The starting design is a 113-residue nanobody, modelled with its three binding loops (CDRs) against a helix and neighbouring loops of its target, a PemK/MazF family toxin from a Marinimicrobia bacterium.

Target sequence: MNCNRWDVVLVKYPFTDPHTIKKRPALVLSTHSIGNNGYAIIMMITTSKATGRNYGDYQLKNWKEAGLLKPSTVKMRFATVNTDIIIKKIGQLQRKDISFLKDIITSFIAH

Starting nanobody: QVQLQESGGGLVQAGGSLRLSCAASGNPYLLRVMGWYRQAPGKEREFVAAIPSSDDTIYADSVKGRFTISRDNAKNTVYLQMNSLKPEDTAVYYCASLLGRYWGQGTQVTVSS

This is the structural model for those sequences.
């Protein structure tokens, strides 16, 4: 499956279970290839909680426009996955959310 | 790591305006995302506005069109311009970095009817 940075995708979860029927939304941060295999670095997306804001958690402002069905939060939980576990693209982050996430990710990694 | 100091709070009549300032210092990576939160007596602290390193600001629905967040990078200062103030805006206002990871001590804003 072809996907781009800032795409919101549906992924098989857990990633280590090839027979799983469970699916989770995730954010594509980057893609790359090694030989004939495609890989993506993704960040997990969860339903937003009413309370409990942790360092790095970002509540999406435009979650609906991004293709999500409920208020949703991007977690600073990164994974490198084979693109075979990406089921489909469901949307893309909007400009304001991208701007905040770029800065938050930078602070989380480079601090 | 960071120090945040709010100023500019006070007493103002409904319909009036105030401008809050937040002097910030410390690790510049921790100051890329700045914002304002507020806490009224007996309530949980709530989000008001945030600004990333770009001009892509976000606001709580309750303050959209009335409040404006801005920053002056030369002075390491973040501002909250509050117009058309209502008694419901009465709270301690906190400057924050990284969406509430770091906080100032707060400045009281009281809006009388």
């Amino acid at each position: 499956m072809n996907c781009n940075r800032w795409d919101v995708v549906l992924v098989k979860y857990p990633f280590t279970d090839p027979h799983t029927i469970k699916k989770r939304p995730a954010l594509v941060l980057s893609t790359h290839s090694i030989g004939n295999n495609g890989y993506a670095i993704i960040m997990m997306i969860t339903t937003s909680k009413a309370t409990g804001r942790n360092y790095g958690d970002y509540q999406l402002k435009n979650w609906k426009e991004a293709g999500l069905l409920k208020p949703s939060t991007v977690k600073m939980r990164f994974a490198t996955v084979n693109t075979d576990i990406i089921i489909k693209k469901i949307g893309q982050l909007q400009r304001k959310d991208i701007s905040f996430l770029k800065d938050i990710i930078t602070s989380f990694i480079a601090h | 790591q960071v120090q945040l100091q709010e100023s500019g709070g006070g007493l103002v009549q409904a319909g009036g305006s105030l401008r809050l300032s937040c002097a910030a210092s410390g690790n510049p990576y921790l100051l890329r995302v700045m914002g304002w939160y507020r806490q009224a007596p007996g309530k949980e602290r709530e989000f008001v506005a945030a600004i990333p390193s770009s001009d892509d600001t976000i606001y709580a629905d309750s303050v959209k069109g009335r409040f404006t967040i801005s920053r002056d990078n030369a002075k390491n200062t973040v501002y909250l311009q509050m117009n058309s103030l209502k008694p419901e805006d009465t709270a301690v206002y906190y400057c924050a970095s990284l969406l509430g990871r770091y906080w100032g001590q707060g400045t009281q804003v009281t809006v009388s009817s």

Numbering is sequential along each chain rather than by an antibody scheme. All structures and effects on binding come from computation, not experiment.

Binder V33, A50, P52 and I58 surround F100 on the target helix, while binder R32 and S53 make polar bonds to target D103. Binder D56 pairs with target R95 at one end of the helix, CDR1 covers the other end, and CDR3 reaches target Y55, Y58 and I104. This design is the first baseline.

Predicted binding by the P52S/I58R/L99F design surpasses that of the baseline. In CDR2, S52 adds a hydrogen bond to target S99, and the long R58 bonds to target Y58 and the Q59 backbone while still touching F100. In CDR3, F99 also reaches target F100. Any of these may contribute, and all three substitutions are carried forward.

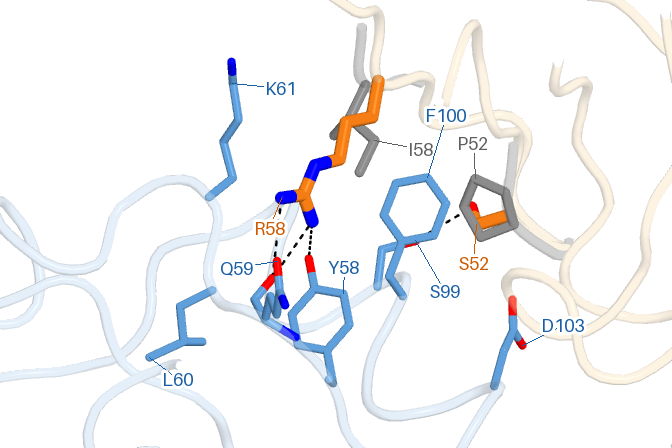
I58R and P52S near target Y58, Q59 and S99, with old side chains gray, new ones orange and target residues blue. Here and below, any dashes link polar atoms that lie close in one sampled model; the discussion ignores those that don't recur across predictions.

According to the prediction, R32H/S52L/T57Y binds far worse than the baseline. No reliable pose emerges. Histidine probably cannot maintain R32's salt bridge to target D103, and leucine lacks the hydroxyl that S52 offers target S99.

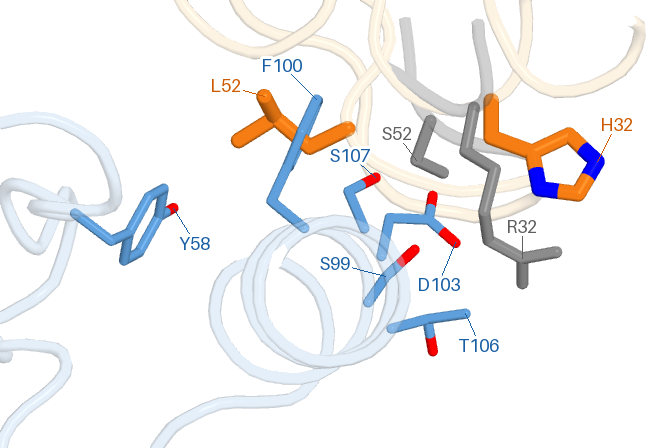
R32H and S52L, overlaid on the baseline pose near target S99 and D103.

Consider Y29H/V33F/F99M/R101V, which greatly hurts predicted binding. H29 lets go of the target helix, and M99 loses target Y58 and F100. The larger F33 reaches target I104, but its neighbour R32 loses the salt bridge, suggesting that CDR1 is displaced.

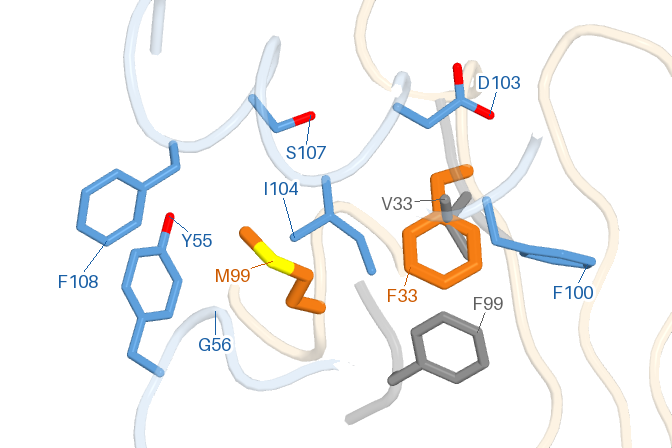
F99M and V33F near target G56, F100 and I104.

In the model, R32L/S54R/R58K renders the binder far less sticky. Its placement is uncertain, but leucine cannot pair with target D103, and lysine may not reproduce R58's hydrogen bonds to the target loop.

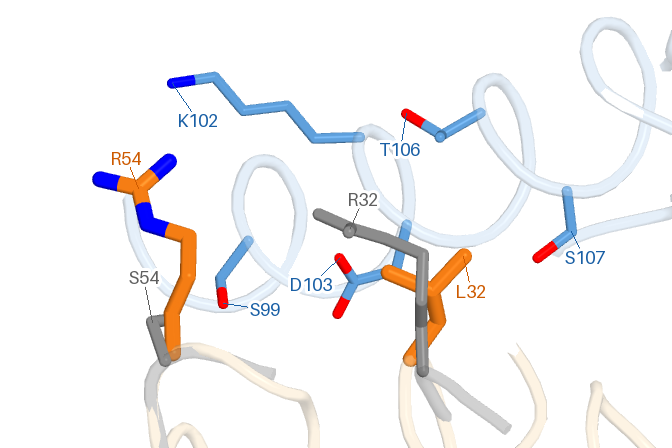
R32L and S54R, overlaid on the baseline pose near target S99 and D103.

Computed binding by R32T/T57Y/R58G trails far behind the baseline. T32 touches target D103 without a salt bridge, and G58 has no side chain to bond with target Y58 and Q59. Y57 keeps its backbone bond to target K96, so the two lost arginines are the likelier causes.

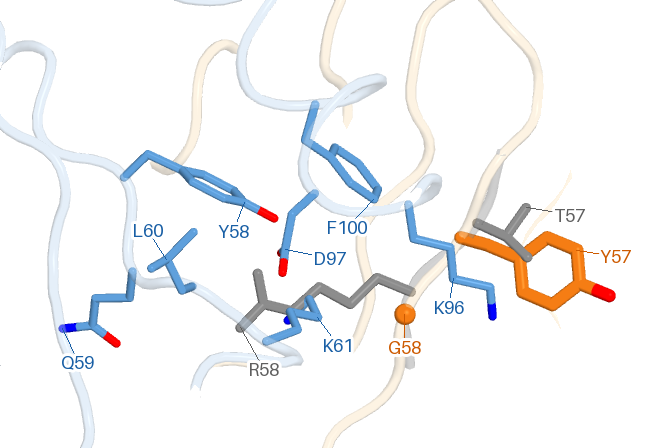
R58G and T57Y near target Y58, Q59 and K96.

The V33I/S54E/L98G/R101Y design is predicted to bind better than the baseline. The extra methyl of I33 extends its nonpolar contact to target I104, while E54 preserves a hydrogen bond to target S99. In CDR3, G98 exchanges contact with target S107 for a backbone bond to Y55, and the Y101 ring meets both target Y55 and H111. The gain may reflect a closer fit, and all four substitutions enter the baseline.

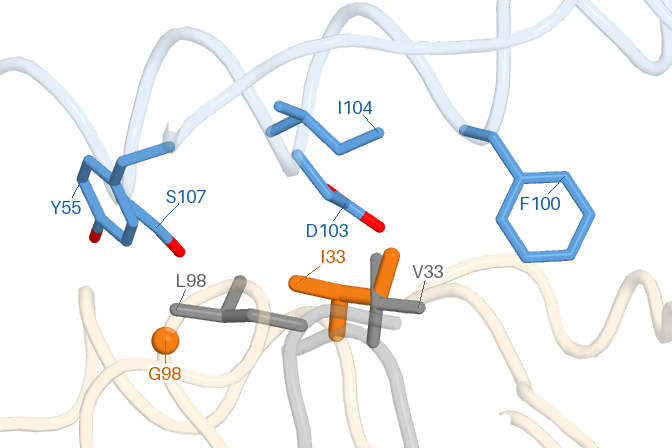
V33I and L98G near target Y55, F100 and I104.

Now take L30V/I51V/E54N/Y101T, which weakens modelled binding. The shorter V30 loses target S107 and A110, T101 loses target H111, and N54 no longer bonds to target S99. Binder position 51 remains peripheral, so reduced reach at the other three is a plausible explanation.

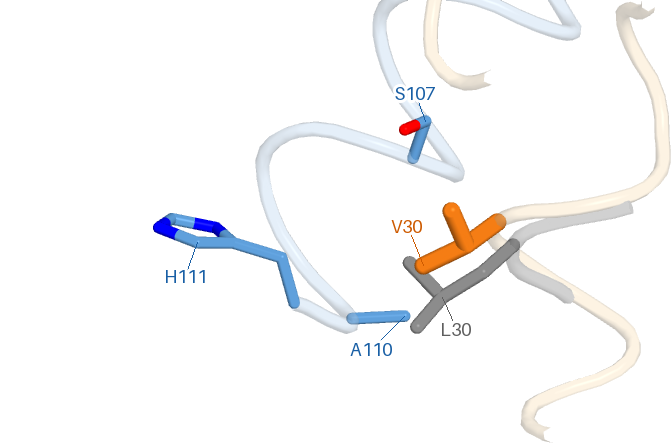
L30V near target S107, A110 and H111.

Together, I33V/G98I/F99L/Y101R make the binder less sticky in the prediction. V33 withdraws from target I104, L99 loses target G56, and I98 forfeits the backbone bond to target Y55, which binder R101 only grazes. CDR3 appears to loosen its hold on this loop.

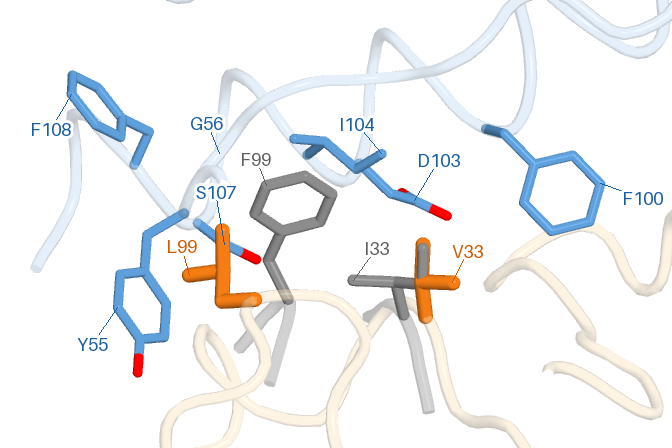
F99L and I33V near target G56, F100 and I104.

Expected binding by S52M/S53N/E54D falls far below the baseline, and no dependable pose is found. The replaced CDR2 residues hydrogen-bond to target S99 and D103. Larger side chains in place of the serines may not fit so close to the helix.

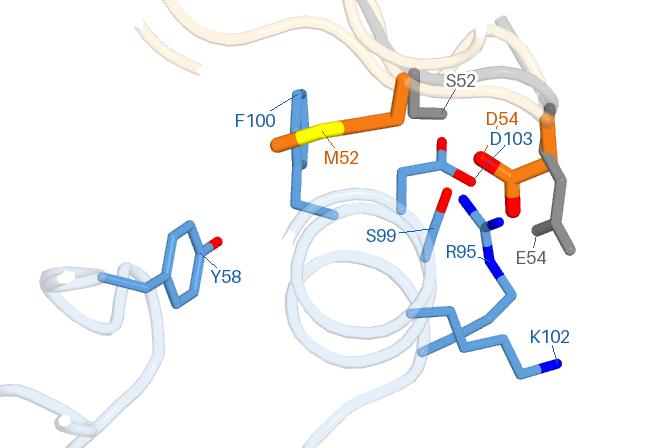
S52M and E54D, overlaid on the baseline pose near target S99 and D103.

By the calculation, A50Y/E54Q/G98S binds worse than the baseline. Y50 settles against target F100 and S98 bonds to target Y55, but Q54 loses the bond to target S99. Binder R58 trades its bond to target Q59 for a salt bridge with D97. These mixed changes do not clearly explain the decline.

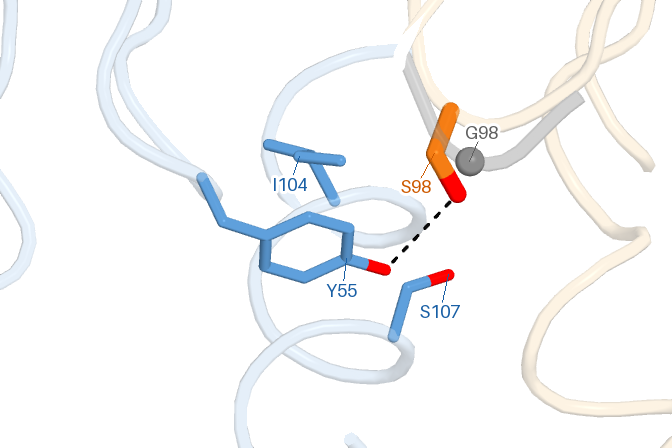
G98S near target Y55, with the baseline binder overlaid on the new pose.

Turn to S52P/D56I/F99L, which sharply reduces predicted binding. The pose is unresolved. Since P52 and L99 both occur in the starting complex, suspicion falls on D56I, which removes the charge paired with target R95, although it is not tested alone.

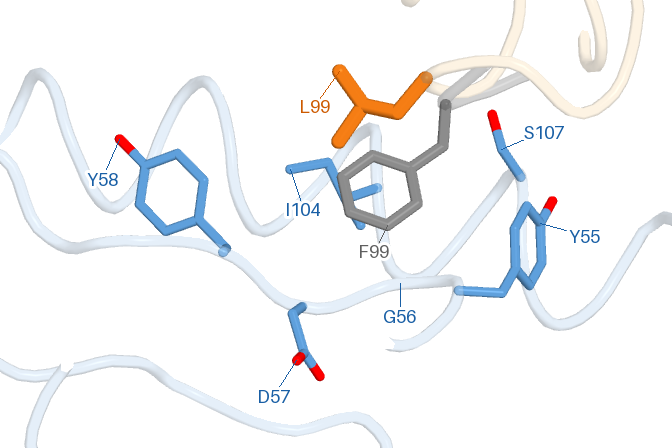
F99L, overlaid on the baseline pose near target G56 and I104.

With I33V/F99L/Y101R, the modelled grip on the target weakens. V33 again loses target I104 and L99 loses target G56. New polar links, from R101 to target H111 and from E54 to target K102, apparently fail to compensate. These three substitutions are thus unfavorable even with binder G98 retained.

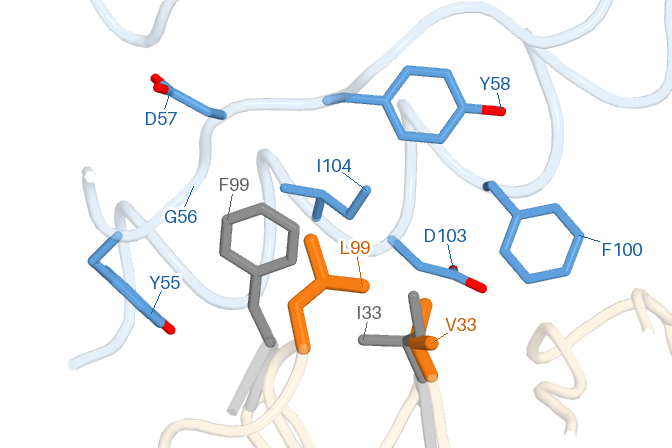
F99L and I33V near target G56, Y58 and I104.

Predicted binding by N27R/Y29L/F99W exceeds that of the baseline. Tryptophan offers a broad ring system and an NH donor, and W99 adds contact with target Y58 and a hydrogen bond to the D57 backbone. In CDR1, R27 reaches the backbone of target A110, while L29 keeps target T106 but loses a bond to S107. All three are carried forward, their separate contributions unknown.

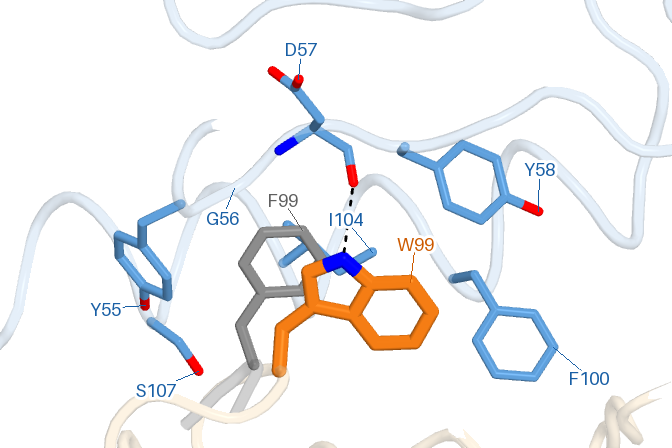
F99W near target G56, D57, Y58 and I104.

The model has S52D/T57P/Y101T/Y102T binding far worse than the baseline, with no trustworthy pose. The threonines remove rings that rest against target Y55 and H111. In CDR2, D52 may put a charge beside nonpolar target F100, and P57 may distort the backbone.

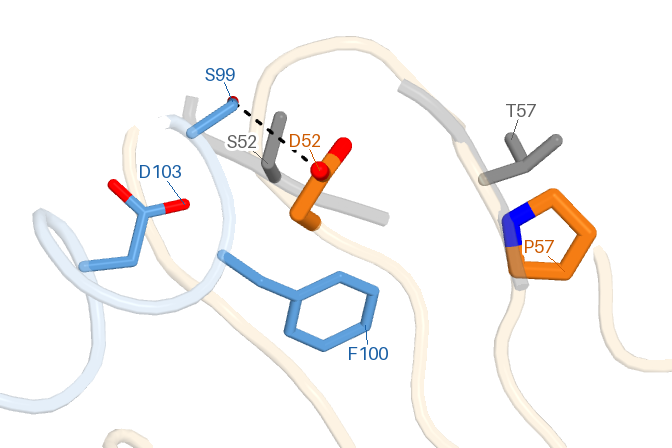
S52D and T57P, overlaid on the baseline pose near target S99 and F100.

Consider next R32Q/I51N/T57D, which severely impairs computed binding. Again the binder cannot be placed reliably. Neutral Q32 cannot form the salt bridge to target D103. Binder I51 and T57 only brush target F100, so replacing them may matter more for loop shape.

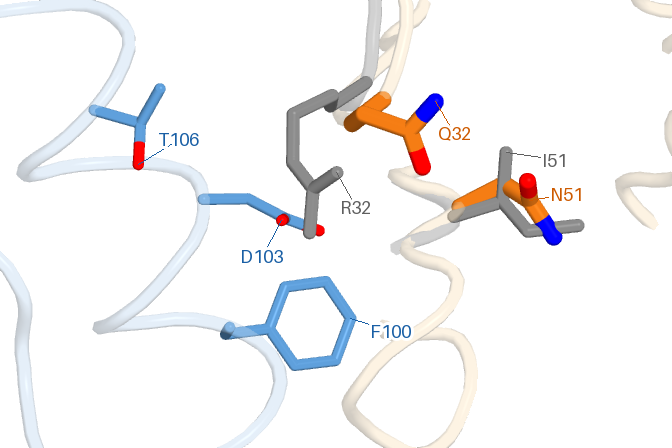
R32Q and I51N, overlaid on the baseline pose near target F100 and D103.

L30F/I33V/S53N leaves the binder much less sticky in the model. F30 loses target A110 and H111, V33 loses target I104, and N53 gives up both hydrogen bonds to target D103. Binder R27 and L29 also disengage, suggesting that part of CDR1 lifts away.

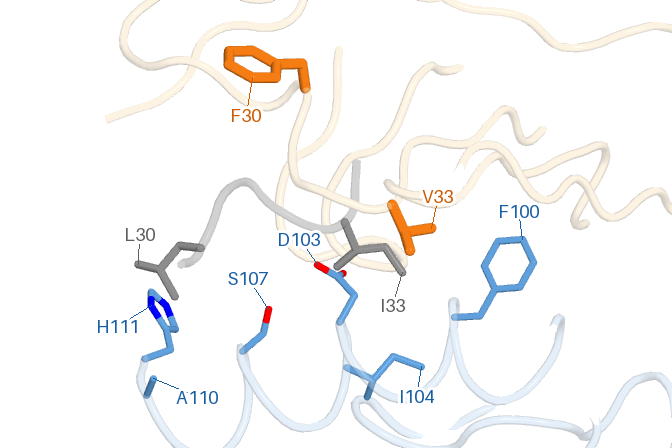
I33V and L30F near target I104, A110 and H111.

Modelled binding by L30P/R32L/S53A falls far short of the baseline. P30 and its neighbours R27 and L29 lose hold of the helix end. L32 and A53 still meet target D103, but their nonpolar side chains cannot satisfy its charge, which probably adds to the cost.

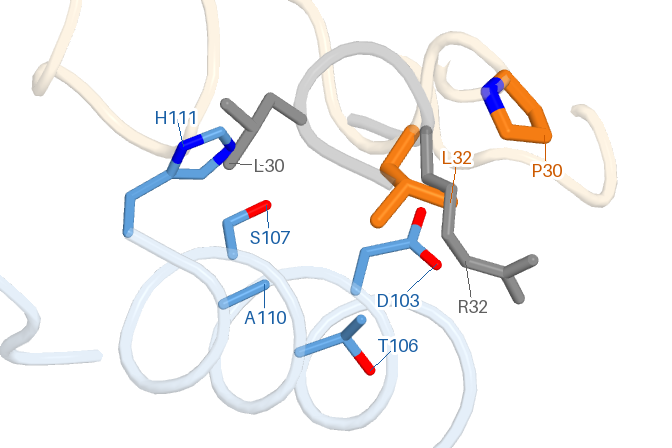
R32L and L30P near target D103, A110 and H111.

The A50W/W99V/Y101E design is expected to bind far worse than the baseline. W50 gains contact with target Y58, F100 and I104, but V99 loses the bond to target D57 and E101 loses target Y55. Several CDR1 contacts also vanish, so the bulk of W50 may shift the whole binder.

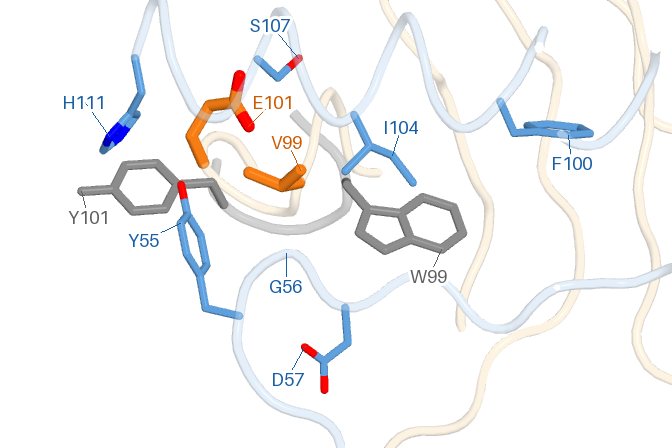
W99V and Y101E near target Y55, D57 and H111.

The best design overall is the baseline established by N27R/Y29L/F99W, which also carries V33I, P52S, S54E, I58R, L98G and R101Y. Its interface is modelled with confidence, and it is predicted to bind far better than the starting nanobody.

Final sequence: QVQLQESGGGLVQAGGSLRLSCAASGRPLLLRIMGWYRQAPGKEREFVAAISSEDDTRYADSVKGRFTISRDNAKNTVYLQMNSLKPEDTAVYYCASGWGYYWGQGTQVTVSS

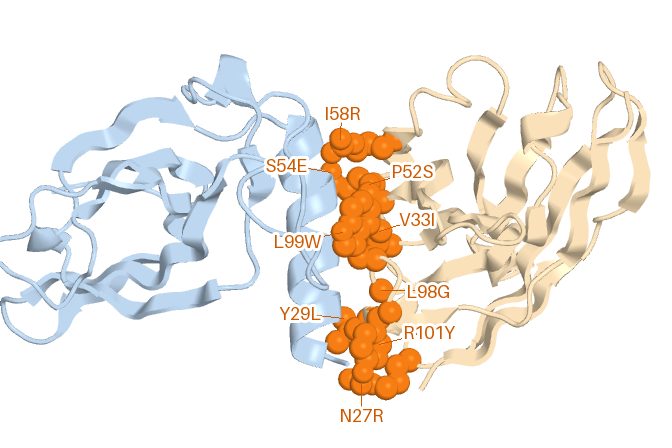
The final complex, with the target pale blue, the binder pale orange and substituted side chains as orange spheres.

The predictions favor a binder that covers target F100 and I104 while satisfying the polar groups around them. Along the helix, this means a branched nonpolar I33, a positive R32 and small S53 for target D103, hydrogen-bonding S52 and E54 for target S99, and an acidic D56 for target R95. The target loop from Y55 to Q59 suits a long, polar R58, a compact G98, and aromatic W99 and Y101 on the binder. Binder R27 and L30 hold the helix end.

Because the substitutions come in groups, these individual preferences remain inferences. The predictions argue against removing the charge of binder R32 or D56, putting bulky residues at positions 50, 52 or 53, replacing L30, or shrinking the side chains at 58, 99 and 101.